# Changing a nanobody against an RNA polymerase sigma factor

The target, an alphaproteobacterial RNA polymerase sigma factor or part of one: MSDDVLRHIPALRLFARSLTGRYGDADDLVQDTLVRAISSAARYTPGTNMRAWLFTIMRNHFYNQRVKLVRERPGLEDCVSGQPTTPDQQYWHVRGREIEGALLALPRTYREAVMLVLVTGESYQSAADILEVDIGTIKSRINRGRRMLQDALGEEV

The starting nanobody: QVQLVESGGGLVQPGGSLRLSCAASGFTLSSYWNYWVRQAPGKGPEWLSHMNPDGSTKKYTDSVKGRFTISRDNAKNTLYLQMNSLKPDDTAVYYCVALNTSVNPSKYWGQGTQVTVSS

Folding the sequences together gives this model.
Amino acid sequence: MSDDVLRHIPALRLFARSLTGRYGDADDLVQDTLVRAISSAARYTPGTNMRAWLFTIMRNHFYNQRVKLVRERPGLEDCVSGQPTTPDQQYWHVRGREIEGALLALPRTYREAVMLVLVTGESYQSAADILEVDIGTIKSRINRGRRMLQDALGEEV
Amino acid sequence: QVQLVESGGGLVQPGGSLRLSCAASGFTLSSYWNYWVRQAPGKGPEWLSHMNPDGSTKKYTDSVKGRFTISRDNAKNTLYLQMNSLKPDDTAVYYCVALNTSVNPSKYWGQGTQVTVSS
């Protein structure tokens, strides 16, 4: 029983925060992802990008839960529930708290792409596969997301 | 000396009940996410249930929902799995797992306890 999944937990926490935002339960999303990874272990192809596989599981589960919650509790999507979480400061540099704040303020679609490519280091193609969009869309989201960060931070990103 | 020790397994007839225990030493269970996982012969591991550190969130896989109950006694530093309405398909080695998903992740596994459901 390999512990290779453990080494990817820091990246999973970052992507979970990009999905759930400032007020969502990123810790719960990480746990749900790990549970699903155990149940789907036979579908993972050894030698391939395990981190991207885990990101795919996480994103698919996150959006599946959102569809389910909207259907069962009309109006919940419009409500901000829960308390703001503390940024993961152990991963971010001293300046990183400003950058994380700006990232979490981006619209989710830009935030997801920026987090995958610019923060975790996934390729444009890997990000396209994870987010289920074409590579041109990823390039456009990265370009616009960088400009939004520059505007928010007042400097070159 | 970190240790997780499962007990309470055994042979039981279909429809029966067992209560598994997982005693932790060397660390505090309520500081970790707590899991029950089982592995049947020739199959991969199957997640059954987990509980968050403060015990406010408990989740179950569909195949055991309504039959199995996870609980923890913090004073005894012990995790439990109450298993009711047991079926032959529940035959497996049952493991408890404690997982820390902070920036420095760690995982502890027990040695497992055998549960056999057979007439």

The site is helical, with nonpolar Leu6, Ile9, Leu34, Val35 and Ile38 alongside polar Arg13, Asp27, Asp28, Gln31 and Asp32. Numbering is sequential along each chain, with no antibody scheme, and every changed residue is the binder's. All structures and binding effects here come from computer prediction, not laboratory testing.

## Trial 1

Leu99 in CDR3 grazes the target's Leu6, Gln31 and Leu34. Does changing leucine 99 to asparagine reduce predicted binding?

Yes, sharply, and no reliable complex emerges. Such light contacts do not explain so large a loss.

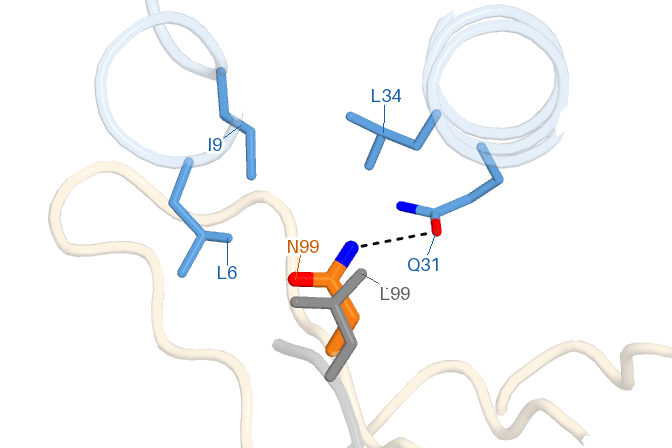
Leucine 99 to asparagine near Leu6, Ile9, Gln31 and Leu34, with the old side chain gray, the new orange and target residues blue. Throughout, dashed lines are the polar contacts of just the one model drawn; the text goes by what most predictions agree on, which may be fewer bonds.

## Trial 2

In CDR1, Trp33 rests against the target's Gln31 and Tyr35 hydrogen-bonds to it. Is a variant with tryptophan 33 to tyrosine and tyrosine 35 to glutamate predicted to bind more strongly or more weakly?

Far more weakly, with its placement uncertain. The smaller ring may cover less surface, or glutamate may suit this acidic neighborhood poorly.

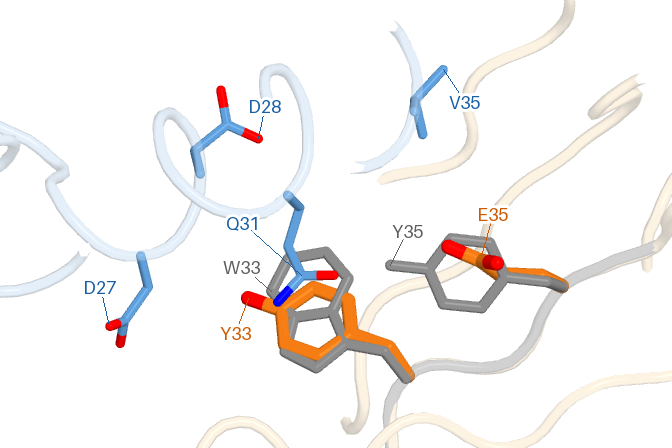
Tryptophan 33 to tyrosine and tyrosine 35 to glutamate, overlaid on the earlier pose near Asp27, Asp28, Gln31 and Val35.

## Trial 3

Thr57 in CDR2 brushes the target's Asp28, and Pro105 in CDR3 meets its Ile9. Could you tell me whether threonine 57 to arginine with proline 105 to methionine improves predicted affinity?

No, it drops steeply, and the model cannot settle on a complex. Losing proline may loosen the loop, though arginine could also be responsible.

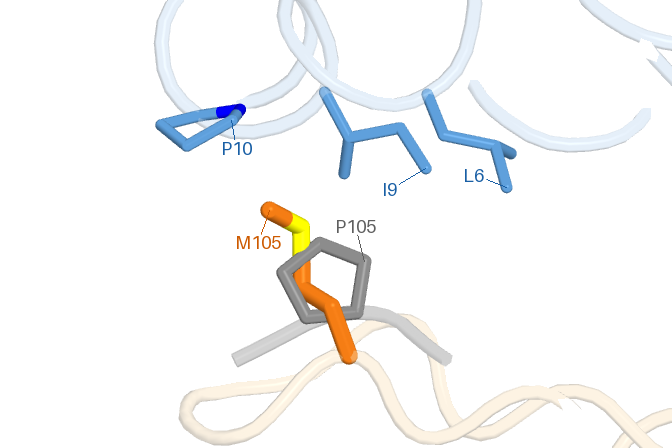
Proline 105 to methionine near Leu6, Ile9 and Pro10.

## Trial 4

Tyr35 hydrogen-bonds to the target's Gln31. Is tyrosine 35 to isoleucine, alone, predicted to improve on the running best?

No, it is a large step backward, without a trustworthy pose. Isoleucine cannot form that bond, which may matter in this version of the interface.

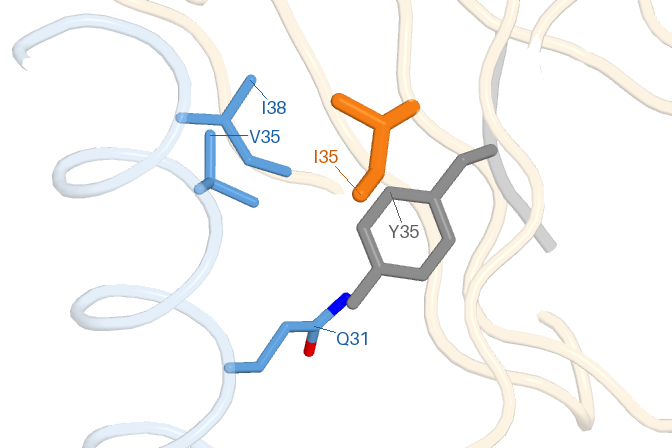
Tyrosine 35 to isoleucine near Gln31, Val35 and Ile38.

## Trial 5

Lys107 in CDR3 forms a salt bridge with the target's Asp3 and lies against its Leu6. Does lysine 107 to methionine reduce predicted binding?

No, binding holds, and the starting design remains the running best. Methionine keeps the Leu6 contact, which the binder's Pro105 now shares. The salt bridge appears dispensable.

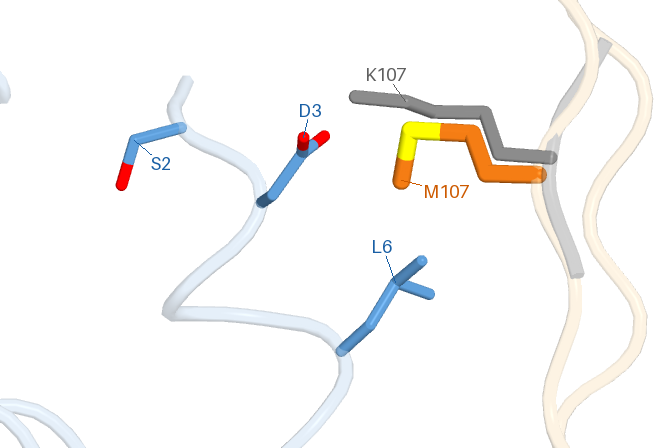
Lysine 107 to methionine near Ser2, Asp3 and Leu6.

## Trial 6

Thr101 in CDR3 touches the target's Ile9, hydrogen-bonds to Gln31 and has a backbone hydrogen bond with Arg13. Does threonine 101 to serine make a stronger or weaker predicted binder?

A stronger one, which becomes the running best. Serine keeps these interactions. The binder's Tyr35 and Leu99 reach the target's Met1, and its Val103 reaches Tyr91, while framework Pro45 leaves Ile38. Removing a methyl group may let the binder settle differently.

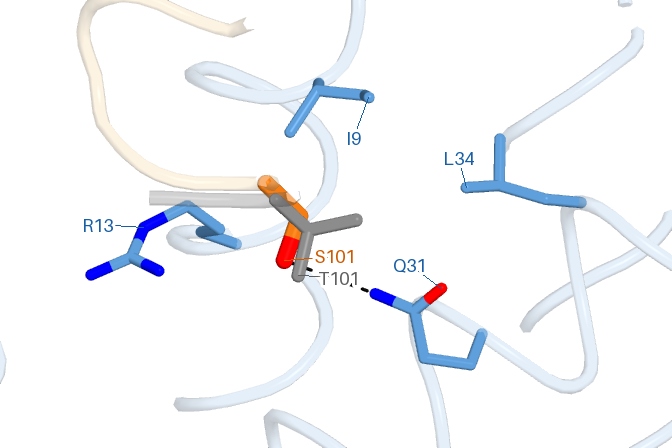
Threonine 101 to serine near Ile9, Arg13, Gln31 and Leu34.

## Trial 7

Tyr35 now contacts the target's Met1 and Gln31, while Ser101 engages its Ile9, Arg13 and Gln31. Would you tell me whether tyrosine 35 to isoleucine with serine 101 to histidine improves predicted affinity?

Yes, and both are carried forward. Ile35 meets the target's Val35. His101 keeps the Arg13 and Gln31 bonds, adds one to Asp27, and lies against Val30. The binder's His50 also reaches Gln31. Isoleucine fared badly in trial 4, so the new surroundings, perhaps histidine's polar ring, may compensate for the missing tyrosine.

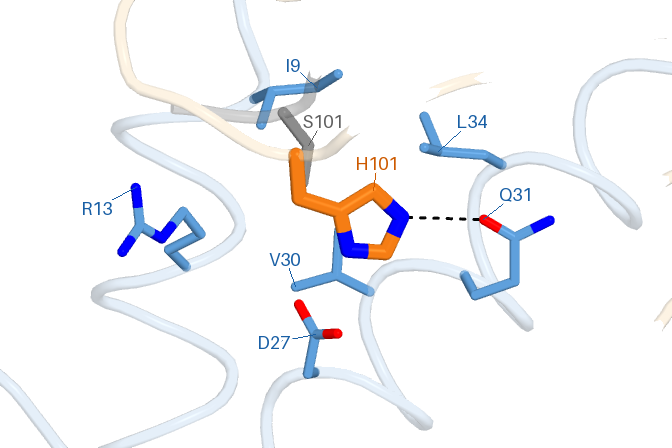
Serine 101 to histidine near Arg13, Asp27, Val30 and Gln31.

## Trial 8

Ser102 in CDR3 makes only glancing contact with the target's Ile9. Is serine 102 to glycine a predicted improvement on the running best?

Yes, and it is kept. Gly102 forms a backbone hydrogen bond with the target's Arg13. The binder's Leu99 and His101 gain contact with Leu34, and His101 with Ile9, although Trp33 loses Asp27. Glycine's flexibility probably lets the loop fit more closely.

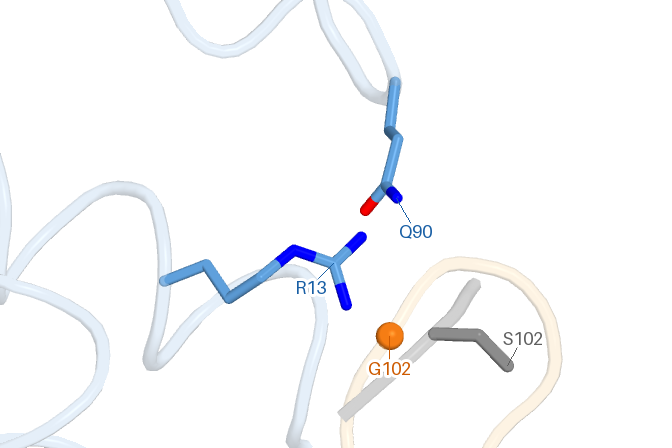
Serine 102 to glycine near Arg13 and Gln90.

## Trial 9

Gly102 bonds to the target's Arg13, and Pro105 sits against its Leu6 and Ile9. Does glycine 102 to proline with proline 105 to threonine reduce predicted binding?

Yes, severely, leaving no dependable complex. One position becomes rigid and the other freer, and either could distort CDR3.

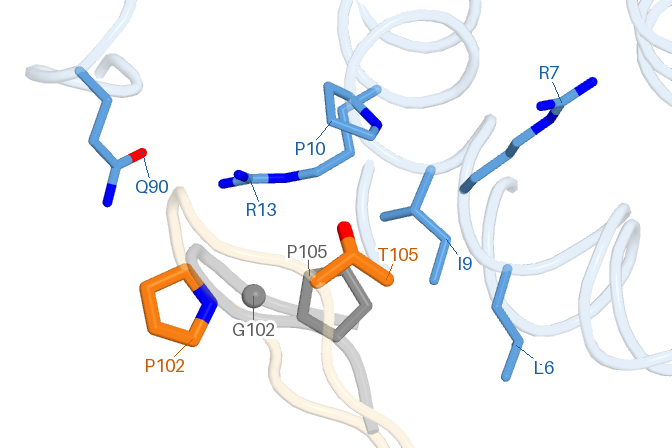
Glycine 102 to proline and proline 105 to threonine near Leu6, Ile9, Pro10 and Arg13.

## Trial 10

Pro105 still covers the target's Leu6 and Ile9. With proline 105 to aspartate alone, is predicted binding stronger or weaker?

Much weaker, with no convincing placement. A charge probably suits this nonpolar patch poorly. Every variant lacking Pro105 has fallen far, suggesting that the ring's shape matters too, though only this trial isolates the position.

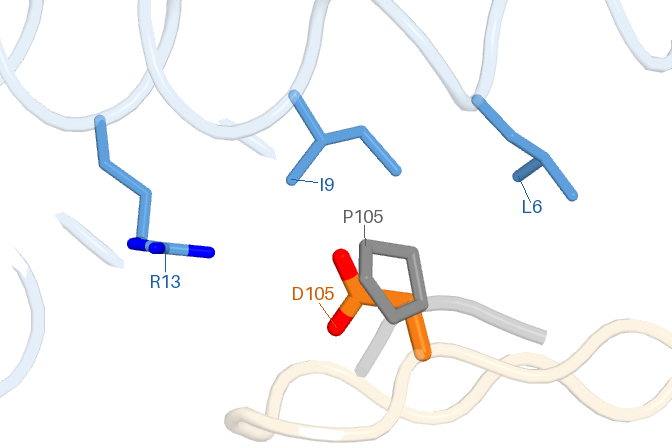
Proline 105 to aspartate, overlaid on the earlier pose near Leu6, Ile9 and Arg13.

## Trial 11

Leu99 now lies against the target's Leu34. Lys107 touches its Leu6, pairs with Asp3 and hydrogen-bonds to Met1's backbone. May I ask whether leucine 99 to asparagine with lysine 107 to methionine improves predicted affinity?

Yes, and the pair joins the running best. Asn99 hydrogen-bonds to the target's Gln31, and Met107 retains only Leu6. The binder's Trp33 regains Asp27, while His101 loses Ile9 and Leu34. Unlike in trial 1, Tyr35 is gone, so asparagine may fill its role at Gln31. Neither change is tested alone in this setting.

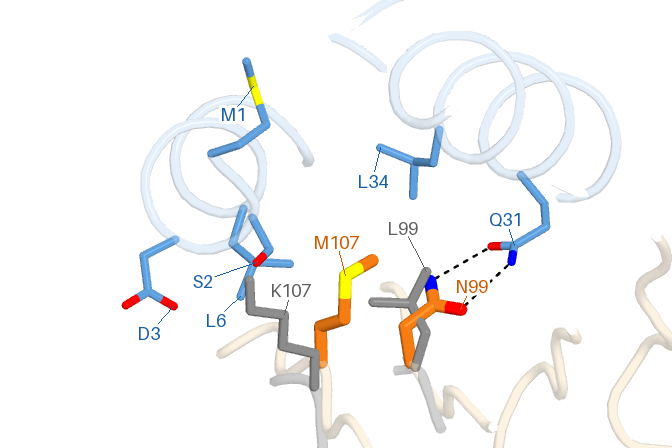
Leucine 99 to asparagine and lysine 107 to methionine near Asp3, Leu6, Gln31 and Leu34.

## Trial 12

Lys59 in CDR2 forms salt bridges with the target's Asp28 and Asp32, and Asn99 bonds to its Gln31. Is lysine 59 to arginine with asparagine 99 to proline a predicted improvement?

No, a major step backward. Arginine preserves the salt bridges and the binder's Trp33 gains a hydrogen bond to Asp27, but Pro99 only skims Gln31. Proline is the likelier cause, removing a bond and constraining the backbone, though it is not isolated.

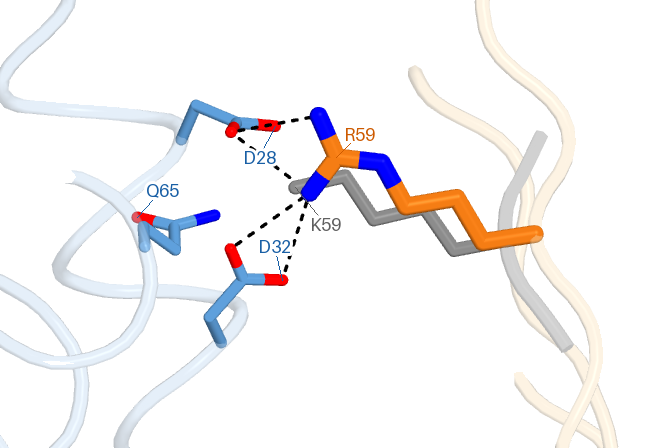
Lysine 59 to arginine near Asp28, Asp32 and Gln65.

## Trial 13

In CDR3, Val103 touches the target's Gln90 and Met107 its Leu6. Does valine 103 to leucine with methionine 107 to phenylalanine reduce predicted binding?

No, it holds about level, and neither is kept. Phe107 spreads across the target's Met1, Leu6 and Leu34, while Leu103 scarcely reaches Gln90. The effects may cancel, or both may be small.

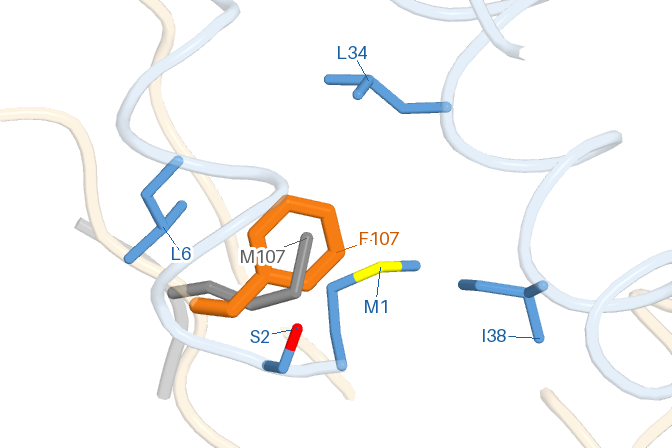
Methionine 107 to phenylalanine near Met1, Leu6 and Leu34.

## Trial 14

Ser106 in CDR3 just brushes the target's Leu6. Does serine 106 to lysine give a stronger or weaker predicted binder?

Neither; it is roughly equivalent, and the running best stands. Lysine is equally peripheral, so its charge probably finds no partner.

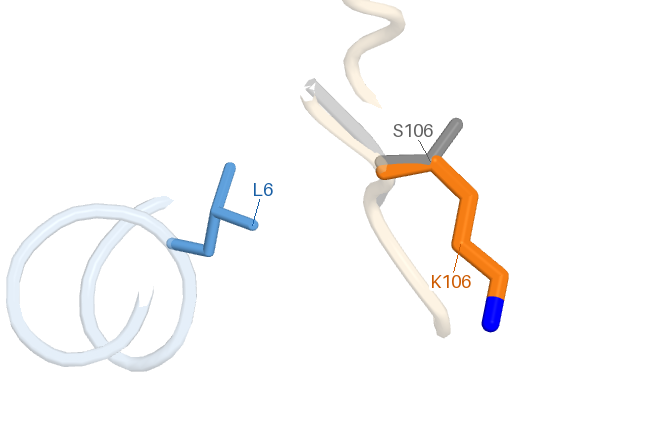
Serine 106 to lysine near Leu6.

## Trial 15

Trp33 spans the target's Asp27, Asp28 and Gln31, and Ile35 meets its Val35. Could you tell me whether tryptophan 33 to leucine with isoleucine 35 to valine improves predicted affinity?

No, it falls greatly, and the pose becomes unreliable. Both side chains shrink, plausibly leaving gaps against the helix, but their effects cannot be separated.

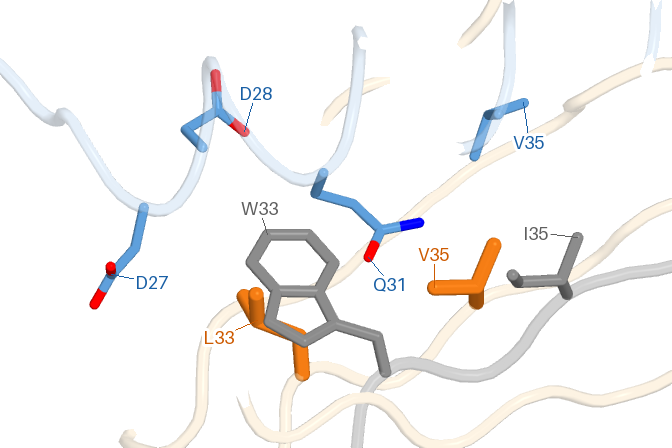
Tryptophan 33 to leucine and isoleucine 35 to valine near Asp27, Asp28, Gln31 and Val35.

## The overall best

The design from trial 11 carries Ile35, Asn99, His101, Gly102 and Met107. It has a confidently modelled interface and is predicted to bind far better than the start.

Its sequence: QVQLVESGGGLVQPGGSLRLSCAASGFTLSSYWNIWVRQAPGKGPEWLSHMNPDGSTKKYTDSVKGRFTISRDNAKNTLYLQMNSLKPDDTAVYYCVANNHGVNPSMYWGQGTQVTVSS

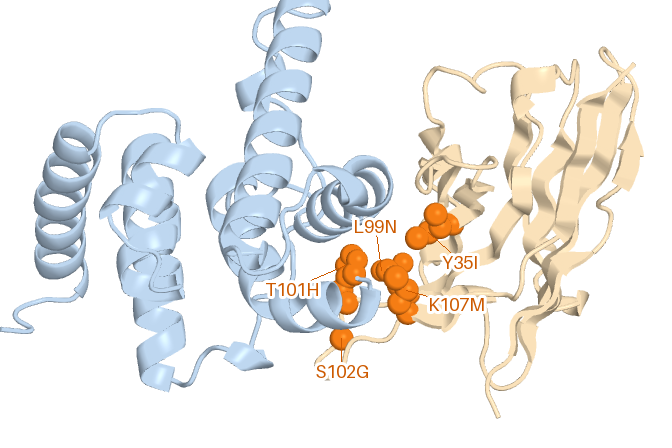
The final complex, with the target pale blue, the binder pale orange and side chains that differ from the start as orange spheres.

## What does this target want from a binder?

The predictions favor surrounding the target's Gln31 with hydrogen-bonding partners, Asn99 and His101, and with the rings of Trp33 and His50. His101 also engages the target's Asp27 and Arg13, and flexible Gly102 appears to help the loop fit. Positively charged Lys59 complements the target's Asp28 and Asp32.

The nonpolar surfaces are matched by nonpolar side chains: the binder's Ile35 and Trp47 on the target's Val35, its Val37 and Pro45 on Ile38, and Pro105 on Ile9. Position 107 tolerates several sizable side chains against the target's Leu6, and position 106 seems to matter little.

The predictions disfavor replacing Pro105 and, on evidence from paired changes only, shrinking Trp33 or placing proline at 99 or 102. Ile35 and Asn99 each fare badly alone in the starting design, so they are favored only in the company of the other retained changes.